A helical minibinder against a bacterial Rrf2 family transcriptional regulator

The surface that the binder covers on this Rrf2 family transcriptional regulator is built mostly from helices, with loops at its margins. It presents aromatic and aliphatic side chains, bordered by charged and polar groups. The binder, a chain of 94 residues, lays its first and third helices across it.

Target sequence: MAGILEEKVFVEKVKSIMFDFKVKLSVNARFLYVYFLVTEEKPITHTELSEVTNIKSPVTLRKVIHELERNGLIEVTRLSKGQVYKVL

Starting binder sequence: NKEIDKVEREVEEVAEQVIKLLYAFVKTGAAKKTKKKAKKLRKIAKRLLKKAKKELKKAGKDPKKVKRLKRIVDRIILLLRLIRYIIMKAEEAQ

Here is the predicted structure of the unmutated complex.
Amino acid sequence: MAGILEEKVFVEKVKSIMFDFKVKLSVNARFLYVYFLVTEEKPITHTELSEVTNIKSPVTLRKVIHELERNGLIEVTRLSKGQVYKVL
Amino acid sequence: NKEIDKVEREVEEVAEQVIKLLYAFVKTGAAKKTKKKAKKLRKIAKRLLKKAKKELKKAGKDPKKVKRLKRIVDRIILLLRLIRYIIMKAEEAQ
Repeated sequence: MAGILEEKVFVEKVKSIMFDFKVKLSVNARFLYVYFLVTEEKPITHTELSEVTNIKSPVTLRKVIHELERNGLIEVTRLSKGQVYKVL
Repeated sequence: NKEIDKVEREVEEVAEQVIKLLYAFVKTGAAKKTKKKAKKLRKIAKRLLKKAKKELKKAGKDPKKVKRLKRIVDRIILLLRLIRYIIMKAEEAQ
């Protein structure tokens, strides 16, 4: 993903996601969105996602994913090997 | 508000450097160089966090200063989380 975008576009997008507080997103949601933006779109389980993000509570992780989904920032596709998270 | 303005500018400068470092690492995979730069930025961000918290304490009950400084602190905390992620990924790549 990052390899396709120009540096300037990537920097402005990440700055907006991380620091524009006009959008009502939790700190965990902002971080998770940047994670999805910079990682390859392939299946990942909740356990694996918890480990790589250090969001240890399964309840918190589900709440954060729902927060992103509710705001139209990601699309979740459920597969047999886990979920695919697509940045919209 | 001279000190608050300065902290905010320095936070914005560090933020840009961190995000550019993430971009460069994703593109090049230069783990050792990325880790070294990330640790330097972490030190700066931690110093800025202390400074922002000191200014927040000085602001007392001024609602405009308190709101602004809490926002600055949140930005620094987010930066530190991103820096931690970069260091983790650089260590994995070594």

All structures and outcomes here are predictions from a model, and none has been checked by experiment. Each mutant is made from the running best and compared with it, beginning with the starting binder.

1. The first mutant combines Leu79→Ile, Arg81→Gln and Tyr85→Phe in the binder's third helix, and predicted binding is stronger. Gln81 keeps the arginine's hydrogen bond to target Asn28 and its contact with Phe31, without the charge. Phe85 still lies against target Phe31 and Tyr35 and also reaches Val38 and Thr39, while Ile79 grazes target Met18. A snugger nonpolar fit is plausible, though no single mutation can be credited. All three are carried forward.

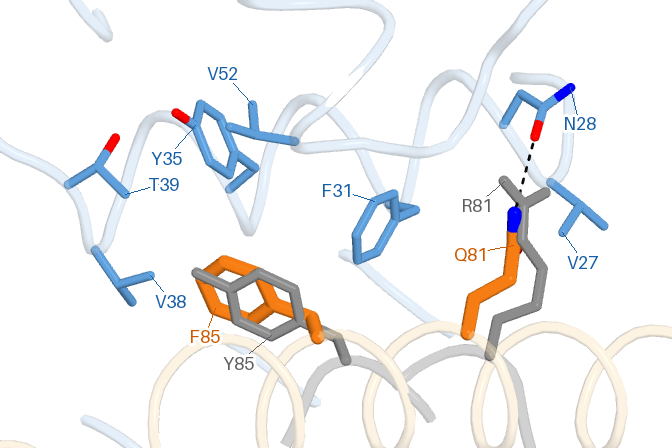
Tyr85→Phe and Arg81→Gln beside target Asn28, Phe31, Tyr35 and Val38, with old side chains gray, new ones orange and target residues blue. In every panel, a dashed line is a polar contact in that particular model; some don't hold up in repeat predictions, and the text doesn't count them.

2. Phe85→Lys, made alone, leaves predicted binding much weaker. The lysine stays against target Phe31 and Tyr35 but gives up Val38 and Thr39, and binder Gln81 loses its hydrogen bond to target Asn28. A flexible, charged chain is probably a poor substitute for a ring on this aromatic patch. Phe85 stays.

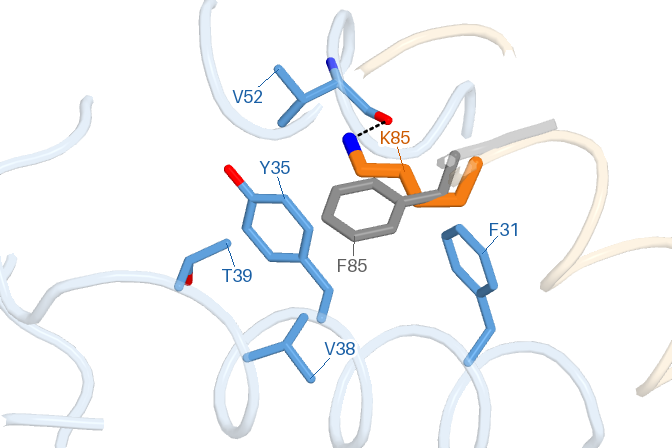
Phe85→Lys with target Phe31, Tyr35, Val38 and Thr39.

3. With Leu78→Tyr in the third helix, predicted binding is weaker. The leucine sits among target Met18, Val27, Arg30 and Phe31. Tyrosine keeps these neighbours and adds hydrogen bonds to the backbone of Arg30 and Phe31, although binder Asp74 leaves target Val27. The contacts do not readily explain the loss; the larger ring may crowd the site. Leucine is retained.

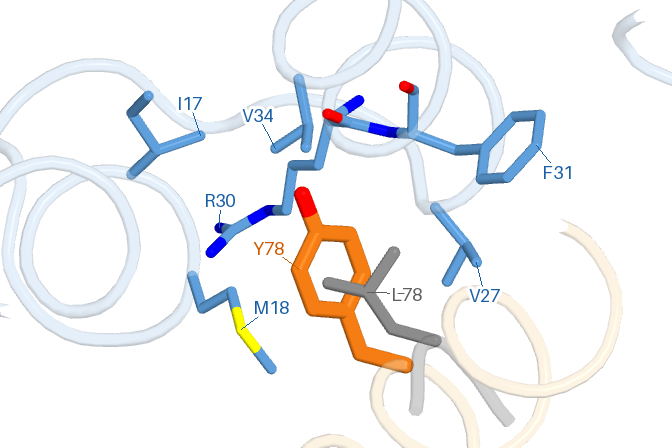
Leu78→Tyr among target Met18, Val27, Arg30 and Phe31.

4. Ala15→Leu, Arg75→Met and Ile79→Tyr together make predicted binding far weaker. Leu15, in the first helix, still meets target Phe19, and Met75 still meets Phe19 and Phe21, but Tyr79 finds no steady partner. Binder Ile19 parts from target Met18, and binder Leu78 from target Phe31, suggesting that added bulk shifts the helices. The running best is unchanged.

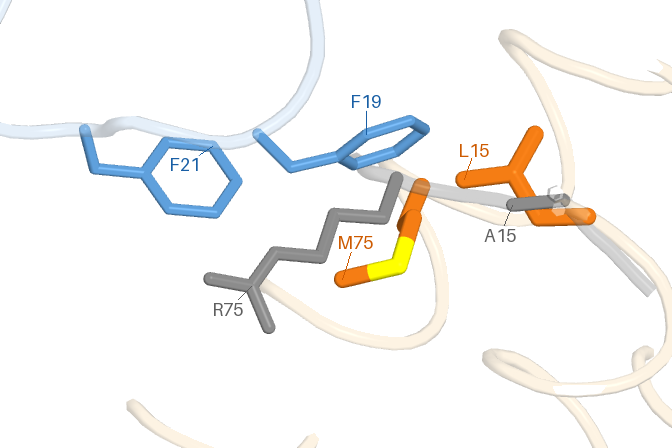
Arg75→Met and Ala15→Leu near target Phe19 and Phe21.

5. The mutant bearing Leu22→Pro, Arg75→Lys and Leu78→Phe has much weaker predicted binding. Pro22 keeps the leucine's contact with target Phe10, Lys75 loses target Phe21, and Phe78 trades target Val27 for Val34. Proline may distort the first helix at this point, or the ring at 78 may fit poorly, but the effects cannot be separated. None is kept.

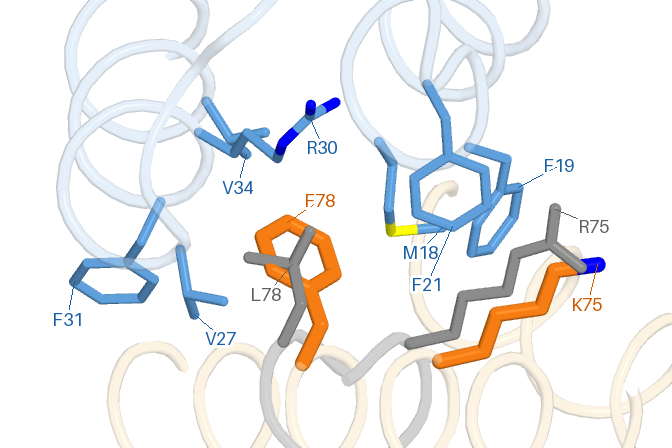
Leu78→Phe and Arg75→Lys with target Met18, Phe19, Phe21, Val27 and Val34.

6. Glu12→Leu with Leu78→Asp gives weaker predicted binding. Leu12 loses the glutamate's faint contact with target Lys15 and Phe19. Asp78 forms a salt bridge with target Arg30 and touches Phe19, but abandons Met18, Val27 and Phe31. The ion pair probably does not repay the lost nonpolar contact, and both mutations are set aside.

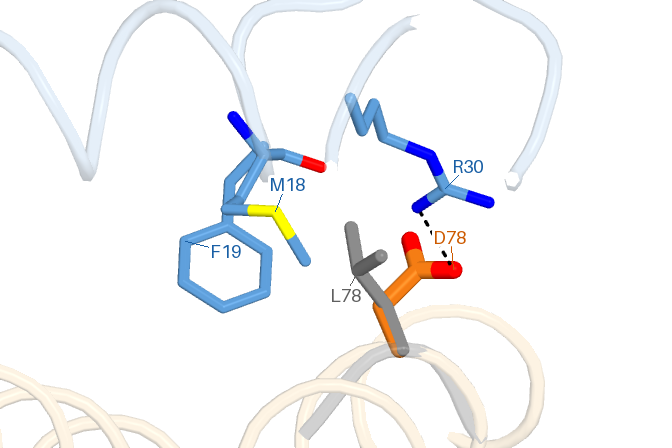
Leu78→Asp near target Met18, Phe19 and Arg30, with the old binder laid onto the new pose.

7. When Tyr23→Glu, Asp74→Ala and Leu82→Arg are combined, predicted binding is far weaker. In the running best, Tyr23 rests against target Glu6, Glu7 and Phe10, Asp74 against target Val27, and Leu82 against target Met18. The mutant cannot be placed reliably, so its contacts are unknown. A carboxylate beside glutamates and an arginine on a nonpolar surface are both plausible liabilities. The running best stands.

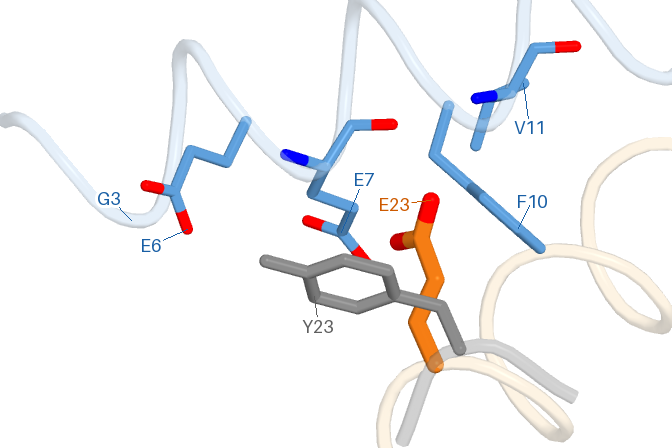
Tyr23→Glu near target Glu6, Glu7 and Phe10, with the mutant laid onto the earlier design's pose.

8. Ala15→Phe, Asp74→Leu and Arg84→His yield much weaker predicted binding. Phe15 extends beyond target Phe19 to Lys15 and Met18, Leu74 moves from target Val27 to Phe21, and His84 loses target Asn54. Binder Leu78 also slips off target Arg30 and Phe31. The new contacts seem to come at the price of displacing the third helix, and the mutant is dropped.

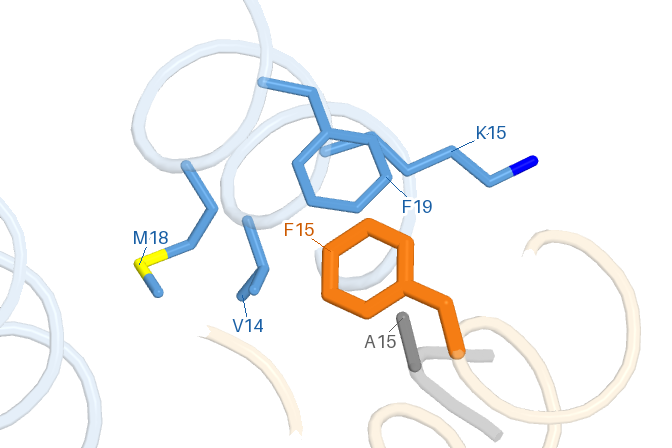
Ala15→Phe beside target Val14, Lys15, Met18 and Phe19.

9. Glu12→Lys, made alone in the first helix, gives stronger predicted binding. The glutamate only brushes target Lys15 and Phe19, whereas the lysine lies against Phe19. Its longer run of methylene groups probably suits the aromatic ring while leaving the charge in solvent; Lys12 makes no salt bridge with the target. This mutant becomes the running best.

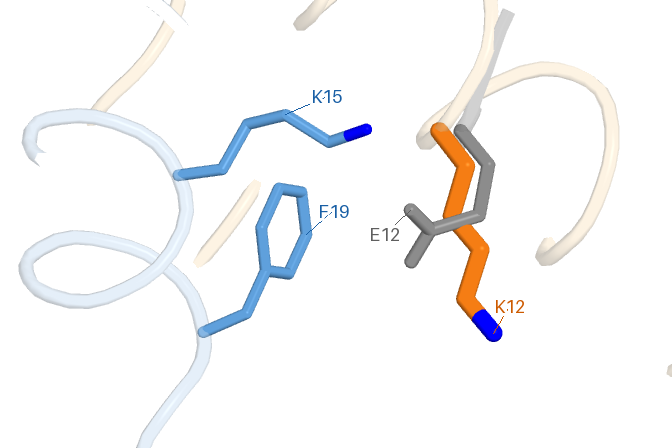
Glu12→Lys beside target Lys15 and Phe19.

10. After Arg84→Tyr and Met88→Leu, late in the third helix, predicted binding is far weaker. Arg84 hydrogen-bonds to the backbone of target Glu51 and Val52 and touches Asn54. Tyrosine preserves the Glu51 bond and the Asn54 contact but not the bond to Val52, while Leu88 touches target Val52 as methionine does. Arginine's several donors may serve this helix end better than a hydroxyl. Neither mutation is kept.

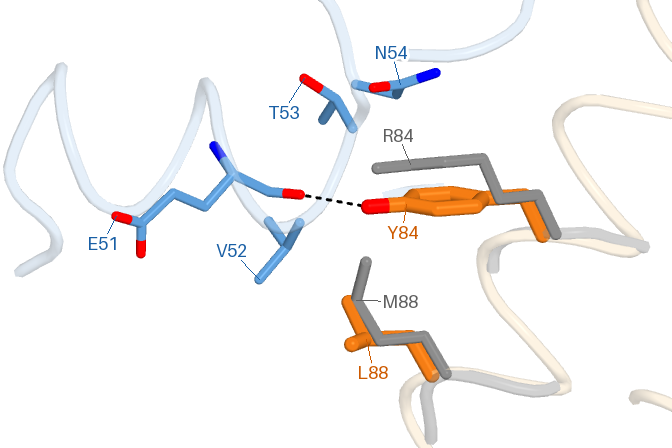
Arg84→Tyr and Met88→Leu with target Glu51, Val52, Thr53 and Asn54.

11. Lys12→Ile, Tyr23→Leu and Phe85→Val make predicted binding weaker. Ile12 loses target Phe19. Leu23 still touches target Glu7 and Phe10, but loses Glu6 and cannot reproduce the tyrosine's hydrogen bonds to the backbone of Leu5 and Glu7. Val85 retains the ring's current partners, target Phe31, Tyr35 and Val52. A new salt bridge from binder Lys89 to target Glu48 apparently does not compensate, and the running best holds.

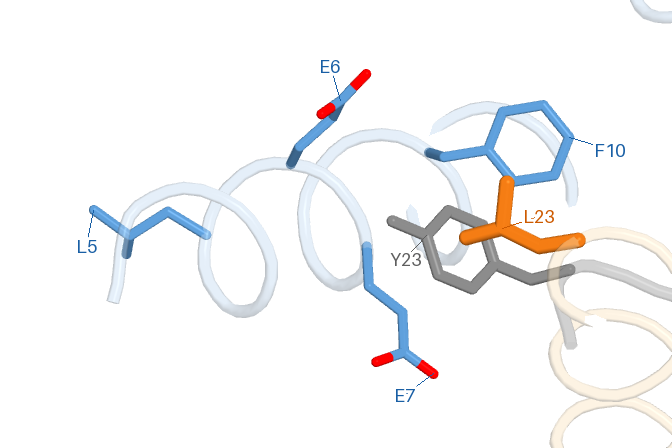
Tyr23→Leu beside target Leu5, Glu6, Glu7 and Phe10.

12. With Tyr23→Ile as the only mutation, predicted binding is much weaker. Like leucine, isoleucine touches target Glu7 and Phe10 without the backbone hydrogen bonds. Binder Ile19 and Leu22 also lose target Phe10, so the tyrosine, which stays, appears to anchor this stretch of the first helix. The contacts leave it unclear why this costs more than the preceding triple mutant.

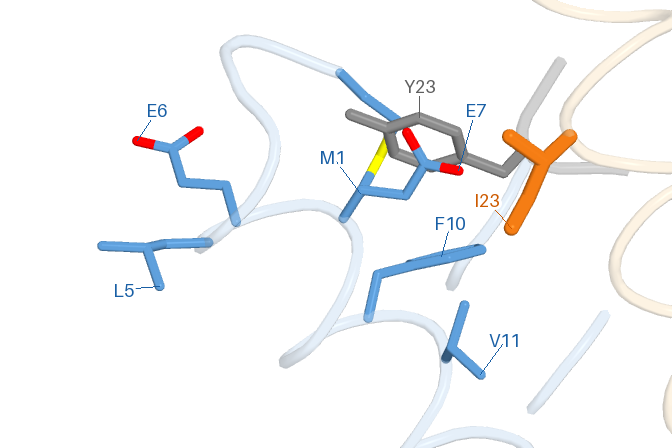
Tyr23→Ile with target Leu5, Glu6, Glu7, Phe10 and Val11.

13. Pairing Leu82→Lys with Arg84→Lys leaves predicted binding far weaker. In the running best, Leu82 nestles among target Met18, Phe31 and Val34, and Arg84 bonds to the target backbone. No dependable arrangement emerges for the mutant. Burying a charge at 82 is a likely cost, and lysine at 84 may not span the same backbone groups as arginine. Both are discarded.

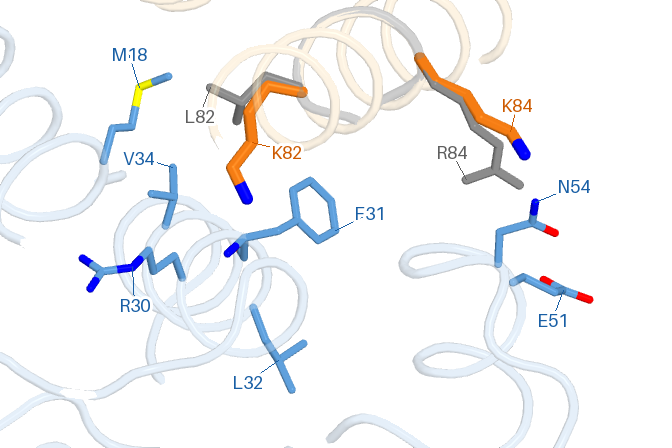
Leu82→Lys and Arg84→Lys near target Met18, Phe31, Val34, Glu51 and Asn54, with the mutant laid onto the earlier design's pose.

14. For Val26→Ala, Gln81→Ser and Leu82→Arg, predicted binding is much weaker. Before the change, Val26 skims target Val38 and Gln81 bonds to target Asn28; shorter side chains may fall short of both. The mutant's placement is uncertain, as in every mutant with a positive charge at 82. That pattern implicates the charge without isolating it. The running best remains.

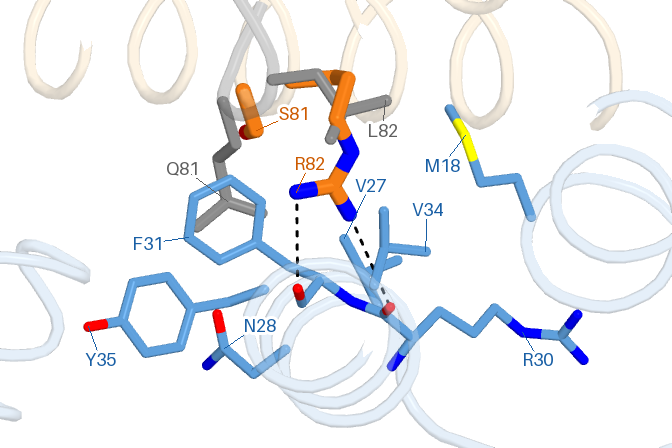
Leu82→Arg and Gln81→Ser with target Met18, Asn28, Phe31 and Val34.

15. Ile19→Val and Arg84→Gln produce far weaker predicted binding. Binder Ile19 reaches target Phe10, Val11, Val14, Lys15 and Met18, whereas valine, a carbon smaller, keeps only Val11 and Val14. Gln84 makes none of the arginine's contacts with target Glu51, Val52 and Asn54. Each helix loses some purchase, so either mutation could be responsible, and neither is retained.

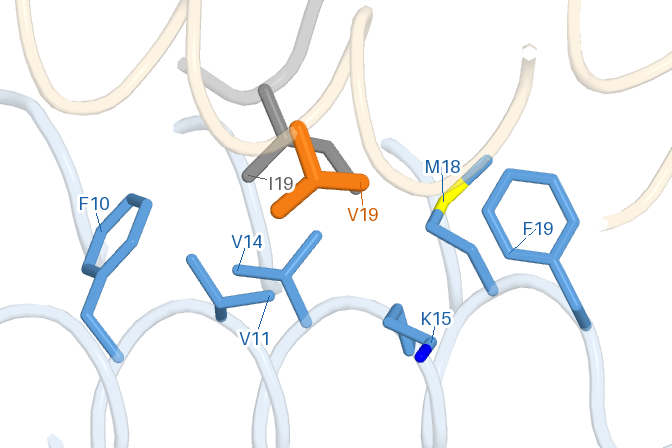
Ile19→Val among target Phe10, Val11, Val14, Lys15 and Met18.

16. Arg75→Pro and Phe85→Tyr produce stronger predicted binding. Arg75 touches target Phe19 and hydrogen-bonds to its backbone; proline forgoes the bond but fits against Met18, Phe19 and Phe21. Binder Ala15 also gains target Met18. Tyr85 keeps the phenylalanine's partners, target Phe31, Tyr35 and Val52. Although proline often disrupts helices, its compact ring may allow a closer approach here. Neither mutation is tested alone, and both are carried forward.

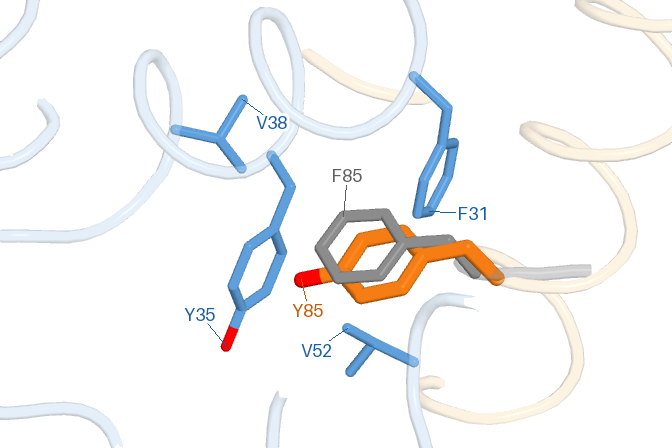
Phe85→Tyr beside target Phe31, Tyr35, Val38 and Val52.

This last mutant is the best of the series, with predicted binding far stronger than that of the starting binder. It differs by Glu12→Lys, Arg75→Pro, Leu79→Ile and Arg81→Gln, position 85 having returned to tyrosine.

Final binder sequence: NKEIDKVEREVKEVAEQVIKLLYAFVKTGAAKKTKKKAKKLRKIAKRLLKKAKKELKKAGKDPKKVKRLKRIVDPIILILQLIRYIIMKAEEAQ

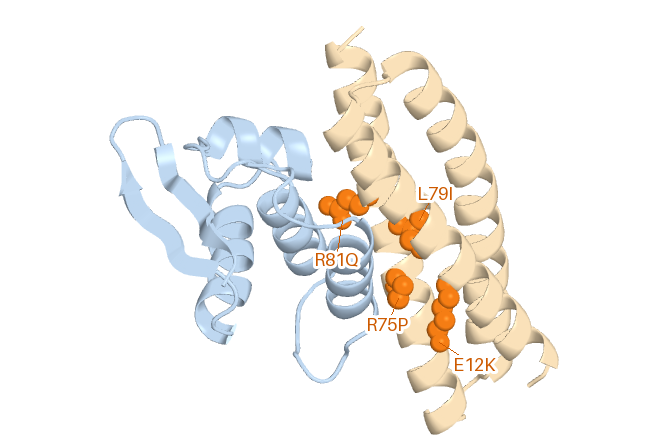
The whole final complex, with the target pale blue, the binder pale orange and side chains that differ from the start as orange spheres.

The predictions favor a binder that covers the target's nonpolar centre with aliphatic side chains of fitting size: Ile19 against target Phe10, Val14 and Met18, Leu78 against target Met18, Val27 and Phe31, and Leu82 against target Phe31 and Val34. Binder position 85 suits an aromatic ring, either phenylalanine or tyrosine, beside target Phe31 and Tyr35. Around target Phe19, the favored combination is lysine at 12 with compact alanine at 15 and proline at 75.

At the margins, the predictions favor hydrogen bonds from binder Tyr23 to the backbone of target Leu5 and Glu7, from binder Gln81 to target Asn28, and from binder Arg84 to the backbone of target Glu51 and Val52. Single mutations argue against lysine at binder position 85, tyrosine at 78 and isoleucine at 23. Combined mutants, with less certainty, argue against charge at 78 or 82, bulk at 15, a shorter side chain at 19 and replacement of Arg84.